Mutations in a minibinder against a Flavobacteriaceae lipocalin-like protein

The target is a lipocalin-like domain-containing protein from Flavobacteriaceae. Its site consists mostly of methionine-rich strands, together with loops, a short helical segment and several acidic residues.

Target sequence: MKNLKIILLALTLGLTTLTSCSSDDNSSDNQVQPQPQNELLGKWDLEKVDMKMVIDGEIMMDEKDVPVKQTGLINQYEFFADNTMKYYIYNPASGTTPATEESGEGTYVRNGDQLTFTITNGNTFTIELLDSNNLHLNIFQEETVEGVNYIMDMTQKFVKLK

Starting binder, 77 residues in four helices: MINREEIREKIKEAFPDYPITPDFIEAVEVVVELMESRSESTAERLIEFFASNLPGAGGEFFIRLFSAAYELVKKRE

This is the structural model for those sequences.
Amino acid sequence: MKNLKIILLALTLGLTTLTSCSSDDNSSDNQVQPQPQNELLGKWDLEKVDMKMVIDGEIMMDEKDVPVKQTGLINQYEFFADNTMKYYIYNPASGTTPATEESGEGTYVRNGDQLTFTITNGNTFTIELLDSNNLHLNIFQEETVEGVNYIMDMTQKFVKLK
Amino acid sequence: MINREEIREKIKEAFPDYPITPDFIEAVEVVVELMESRSESTAERLIEFFASNLPGAGGEFFIRLFSAAYELVKKRE
Repeated sequence: MKNLKIILLALTLGLTTLTSCSSDDNSSDNQVQPQPQNELLGKWDLEKVDMKMVIDGEIMMDEKDVPVKQTGLINQYEFFADNTMKYYIYNPASGTTPATEESGEGTYVRNGDQLTFTITNGNTFTIELLDSNNLHLNIFQEETVEGVNYIMDMTQKFVKLK
Repeated sequence: MINREEIREKIKEAFPDYPITPDFIEAVEVVVELMESRSESTAERLIEFFASNLPGAGGEFFIRLFSAAYELVKKRE
């Protein structure tokens, strides 16, 4: 792909027949073609969260785009081609709760839009958006504890770090 | 009785830069009422359930929010 050497092409047209284009097609090419990009690979930083909580059928919380990064919280994941991953989580001090900081390594498995990490007890997330700059991971949990039904539906919205 | 101004002050203490909205205060008020209506051990289990099922710093924000709400409930006792 290289298309737009156009760049240059547009510049020269008026002047000489240079050419440059020689024919290039050569290129079948001993050159290694770029592999399709795996957009998941790289480092991601949590920006915002959607949270829906339903308790015994009543919606107790349904907040969108909660700007968690603006509170000083940091959550970063980095995914590598060998199926390893790294994480970093920082929570600033809050009231009488001291700041906490944790980092480590793990593995991940991706199967289509399902993404499972070892660092979260094997929780499986659904990838709801993945492009070169955005990763949205959803987790849905439902449980009955002491006769009360809880549903949590959280989407973590990450942006790519360069 | 815990009122919305107390909730707002507690959220501001916990998250000074968070843009608090009236709807967010109402959501926290529902959580506080839930915690007030249950035994202390049940409220603690609710927080533990959230902590076990809300991974990452996104989950930690809500765990700390719920913990702040629980502090309001315990303080009244």

All structures here are modelled, and every effect on binding is a prediction drawn from them rather than a measurement. Each round mutates the incumbent, the best binder so far.

Round 1. With N53Q and G59Q, the binder is predicted to bind worse. Binder N53 in helix 3 rests against target Q141, while G59 in helix 4 grazes target M154 and Q156. The larger glutamines may crowd these strands, but the variant cannot be placed reliably. The starting design stays.

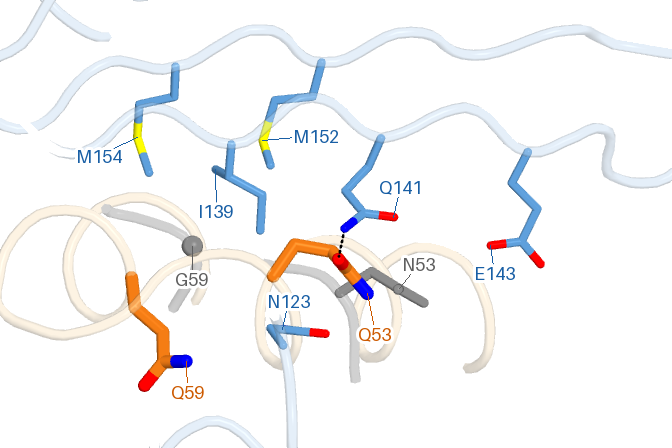
N53Q and G59Q near target Q141 and M154, with old side chains gray, new ones orange and target residues blue. The close-ups each come from a single predicted structure, whose polar contacts are dashed; some don't hold up in repeat predictions, and the text doesn't count them.

Round 2. N3T, L34F, F61L and V73I improve the modelled interface and are carried forward. In helix 2, F34 keeps target I55 and adds M60, plausibly because a ring covers more nonpolar surface. In helix 4, the smaller L61 retains target V66 and V68 but releases T71 and L73. Binder positions 3 and 73 make no lasting contact.

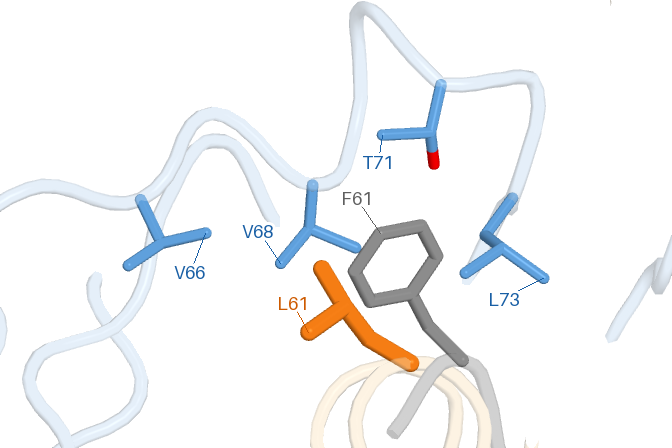
F61L with target V66, V68, T71 and L73.

Round 3. Y18A, E26R, S37R and G58A give better predicted binding and enter the incumbent. Binder R37 in helix 2 forms a salt bridge with target E58, and the methyl of A58 meets target M154 and Q156, which glycine only skimmed. Loop residue A18 keeps target T71 but gives up P67 and Q70; binder R26 has no steady partner. Charge pairing and closer packing may both contribute.

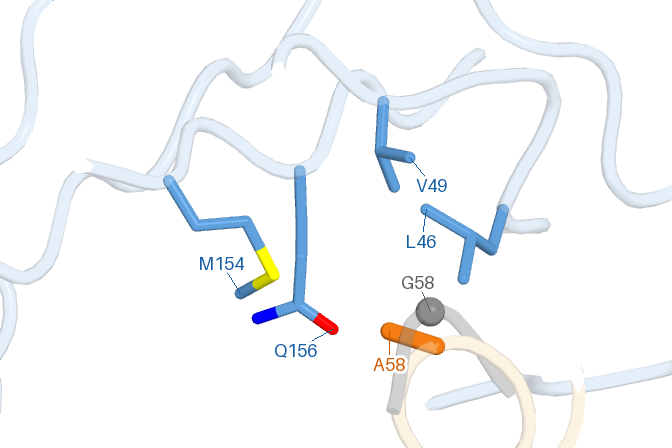
G58A with target L46, V49, M154 and Q156.

Round 4. Under A18H, I20P, F34L and L54F, the modelled interface deteriorates sharply, and the set is dropped. No dependable pose emerges. Removing the binder's F34 ring may weaken packing on target I55, E58 and M60, while phenylalanine at loop position 54 may be too bulky beside target M152 and M154.

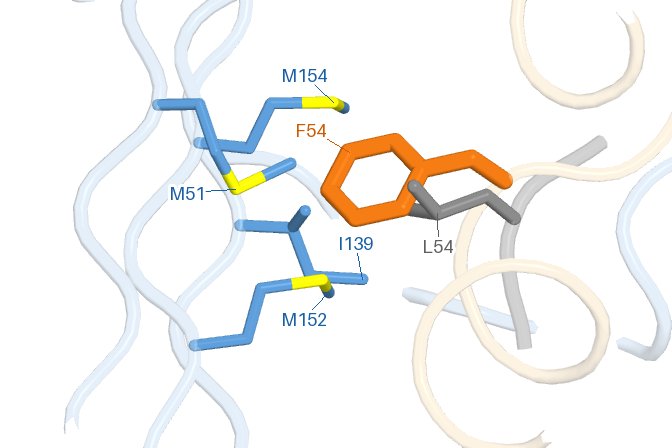
L54F overlaid on the earlier pose, with target M51, M152 and M154.

Round 5. The variant with A27I and L54V is predicted to bind far better and becomes the incumbent. In helix 2, A27 only brushes target M61, whereas I27 lies against target E63 and V66, probably filling unused space. Binder V54 preserves the contacts with target M152 and M154 using a shorter side chain. Elsewhere, binder R38 gains a salt bridge to target D56. Neither mutation is tested alone.

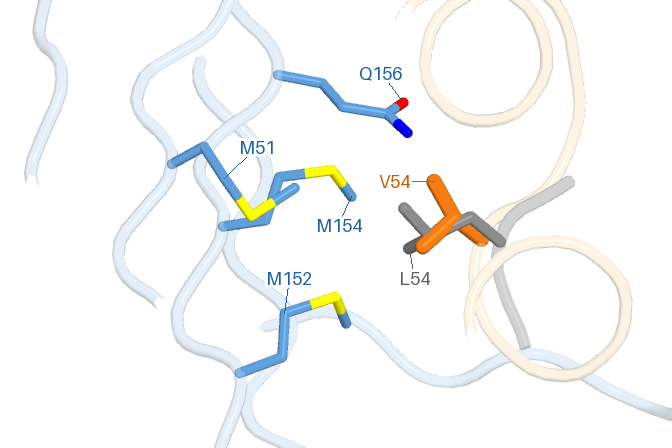
L54V with target M51, M152, M154 and Q156.

Round 6. F15Y, F49L, A57Y and F66M make predicted binding much worse and are discarded. The variant's placement is uncertain. In the incumbent, F49 of helix 3 spans target M53, E143, Y150 and M152, which leucine may cover poorly. Binder A57 makes a backbone hydrogen bond to target N75, a close approach that tyrosine could obstruct.

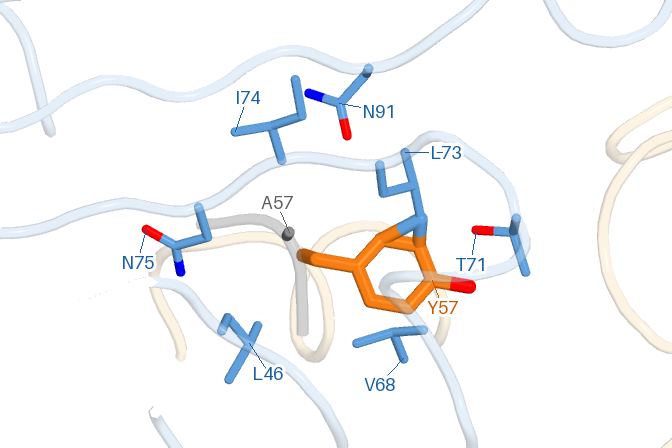
A57Y with target L73, N75 and N91.

Round 7. After F24M, V54G and G56N, the modelled interface deteriorates greatly, so the incumbent stands. The binder shifts pose: position 24 loses target V66, P67 and T71, position 54 leaves target M152 and M154, and N56 meets target T120. Glycine at 54 probably removes a hydrophobic anchor and loosens the loop.

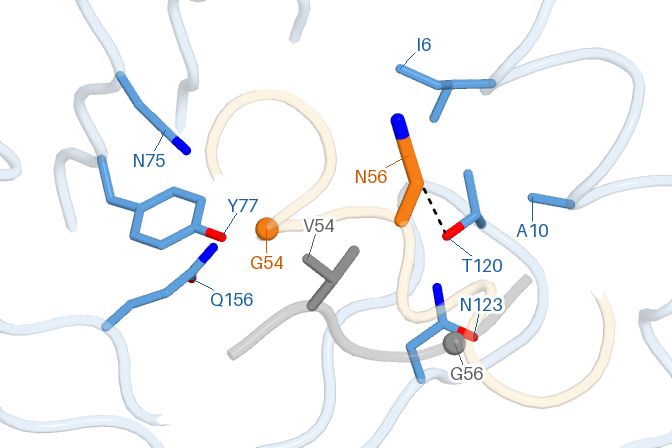
G56N and V54G with target N75, T120 and Q156, the old binder overlaid on the new pose.

Round 8. A14Q, N53Y and L61Y leave predicted binding about the same and are not kept. Binder Q14 adds a hydrogen bond to target S94, Y53 bonds to target N123 and E143, and Y61 extends from target L73 to V66, V68 and T71. Packing lost at binder D23 and F24 may offset these gains.

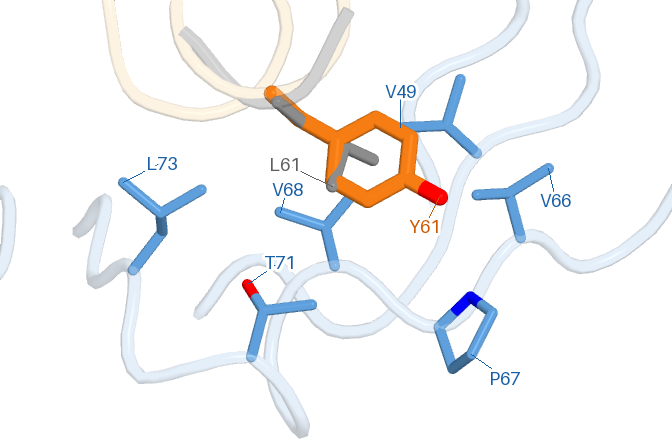
L61Y with target V66, V68, T71 and L73.

Round 9. With F49L, P55D, A58L and R64T, predicted binding is far worse, and the incumbent remains. Without a trustworthy pose, the cause is unclear. Binder F49 again loses its ring, leucine at 58 may crowd target Q156, and threonine at 64 is probably too short for arginine's hydrogen bond to the target P92 backbone.

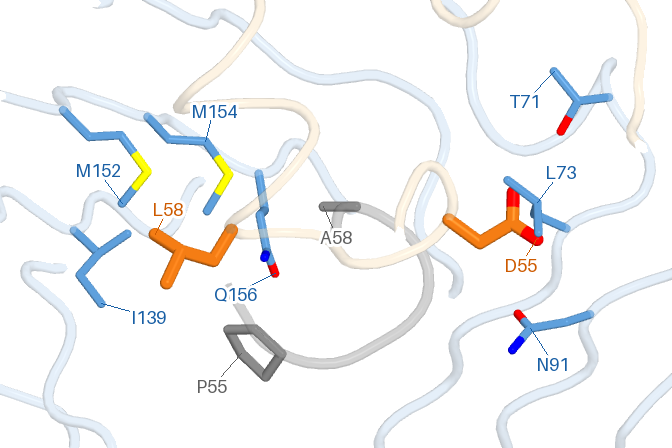
A58L and P55D overlaid on the earlier pose, with target I139, M154 and Q156.

Round 10. E13D, A18N, F24W and R38F worsen the modelled interface and are set aside. Binder loop position 38 forfeits salt bridges to target D56 and E58, while W24 keeps target T71 but loses V66 and P67. A new hydrogen bond from binder N18 to the target Q70 backbone apparently does not compensate.

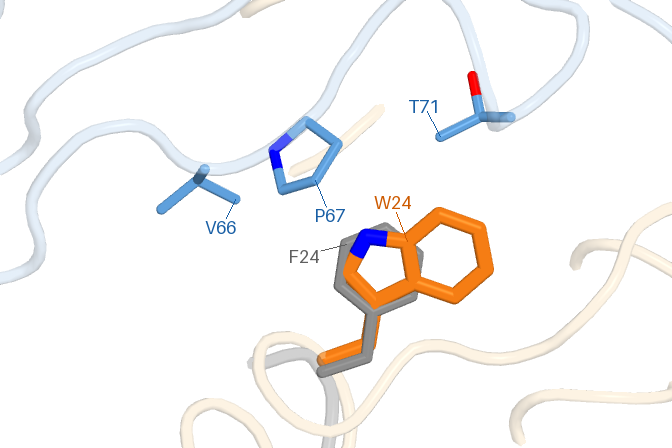
F24W with target V66, P67 and T71.

Round 11. F15M, F24L and R45K have little net effect on predicted binding, leaving the incumbent in place. Binder M15 still contacts target T71, and K45 trades a salt bridge with target E143 for one with E146. Binder L24 only grazes the target, suggesting that a ring there is dispensable.

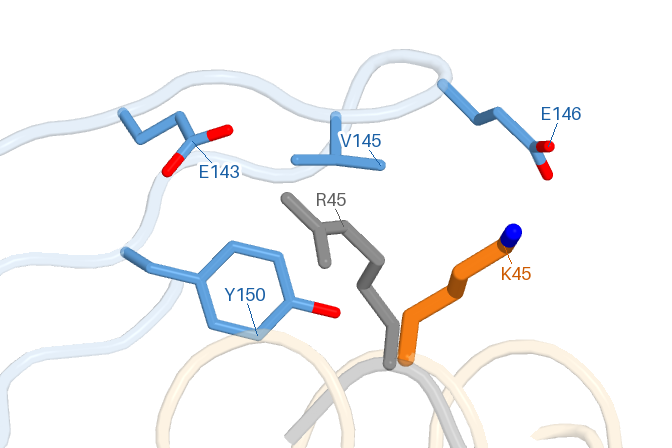
R45K with target E143, V145 and E146.

Round 12. The modelled interface holds level with V31L and F66L, and neither is adopted. Position 66 in helix 4 releases target M60 and M61 as L31 in helix 2 picks them up, so one hydrophobic contact seems to replace the other.

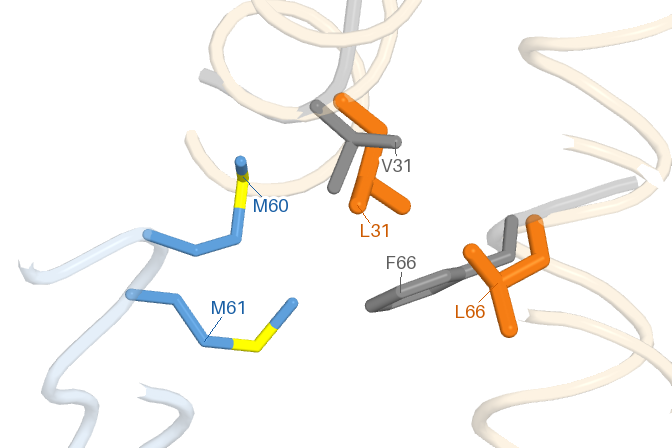
V31L and F66L with target M60 and M61.

Round 13. E13Y, P16A, R45Y and A57E yield a variant predicted to bind far worse, which is rejected. Its pose is unresolved. Tyrosine cannot reproduce the salt bridge from binder R45 to target E143, and glutamate at 57 may force bulk and charge against target N75.

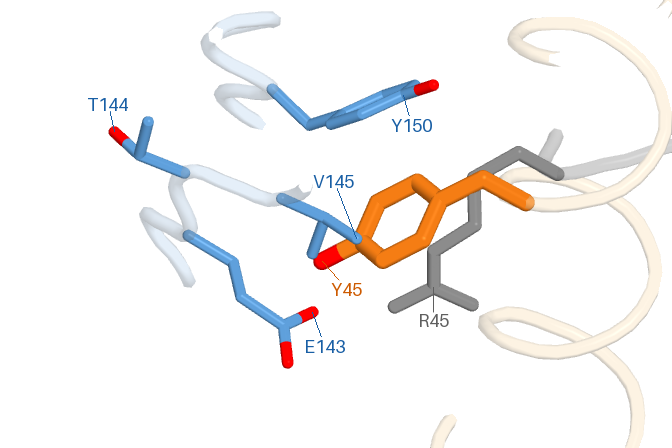
R45Y overlaid on the earlier pose, with target E143, V145 and Y150.

Round 14. With F24Q, S41V and N53H, the modelled interface improves, giving a new incumbent. Binder loop residue V41 reaches the nonpolar target I55, where serine had no stable contact. Binder H53 keeps target Q141 and adds a hydrogen bond to E143. These gains appear to outweigh the packing lost at binder Q24, which merely skims target T71.

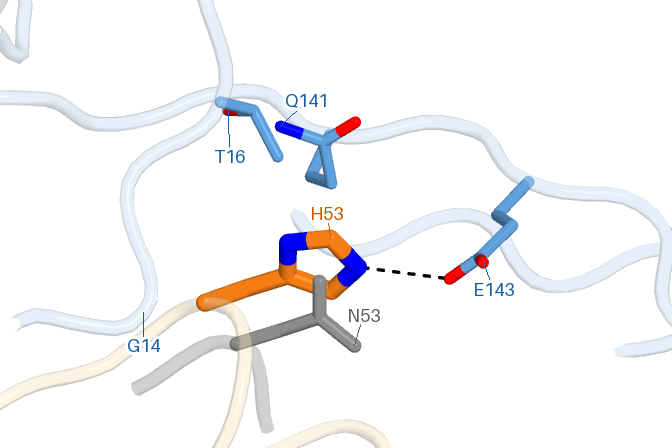
N53H with target Q141 and E143.

Round 15. Predicted binding worsens with E13I, P16I, R37Q and R64L, which are dropped. Binder Q37 lacks the salt bridge to target E58, L64 lacks the hydrogen bond to target P92, and A14 loses its backbone bond to target S94. These polar losses probably exceed the benefit of binder I16 contacting target G95.

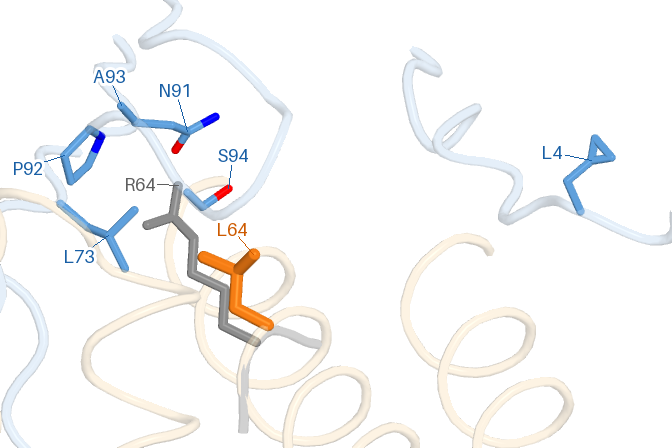
R64L with target P92, A93 and S94.

Round 16. D23P, S52K and R76N leave predicted binding essentially unchanged and are not retained. Binder P23 removes a negative charge near target E63, K52 pairs with target E143, and position 76 stays out of contact. The contacts do not explain why these seemingly favorable changes bring no gain.

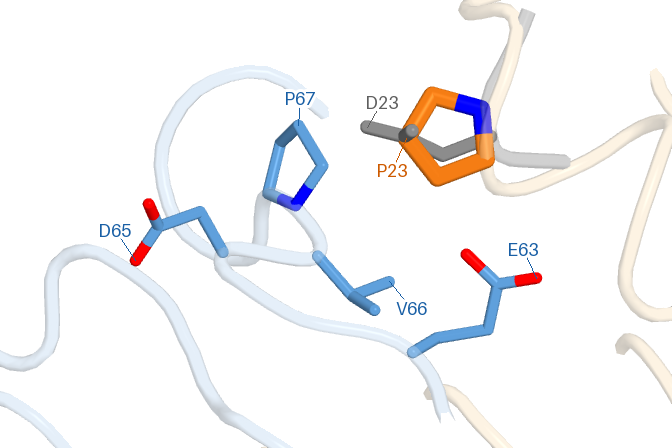
D23P with target E63, V66 and P67.

Round 17. With F15M, R37Y, E44Y and V54L, the modelled interface deteriorates markedly. Binder M15 loses packing on target T71 and L73, Y37 gives up the salt bridge to target E58, and Y44 finds no partner. Binder L54 still meets target M152 and M154, but F62 loses target M154. A preference for valine at 54 would fit round 5, although no variant isolates it.

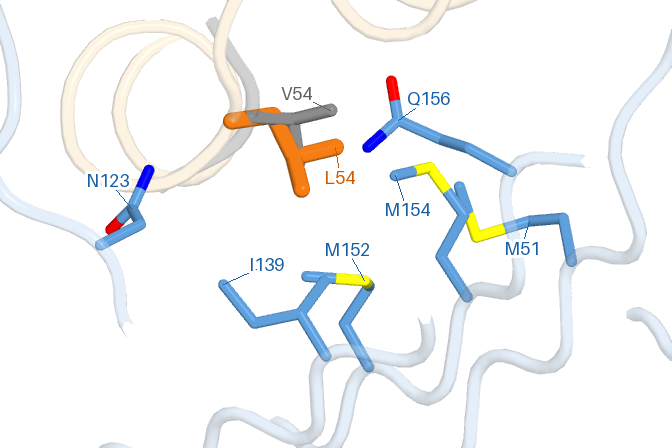
V54L with target M51, M152 and M154.

The best design is the round 14 incumbent, which combines the mutations of rounds 2, 3, 5 and 14 and is predicted to bind far better than the start.

Final sequence: MITREEIREKIKEAFPDAPITPDQIRIVEVVVEFMERRSEVTAERLIEFFASHVPGAAGELFIRLFSAAYELIKKRE

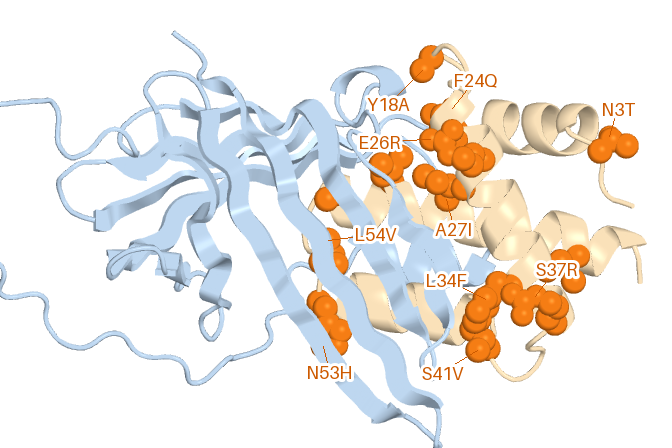
The final complex, with the target pale blue, the binder pale orange and side chains that differ from the start as orange spheres.

For this target, the predictions favor a fitted hydrophobic face: binder F34 and V41 on target I55, I27 on target V66, and F49, F50 and F62 across the strand methionines. They favor compact residues at binder 54, 57 and 58, here valine and two alanines, against target M152, M154, N75 and Q156.

Around that face, they favor binder R37 and R38 opposite target D56 and E58, a positive residue at 45, and hydrogen-bond donors at 53 and 64 for target E143 and the P92 backbone. Binder positions 24 and 61 appear more tolerant. Changes to avoid are removing those arginines, losing the F49 ring, enlarging positions 54, 57 or 58, and placing glycine at 54. Because the mutations come in groups, each preference remains an inference.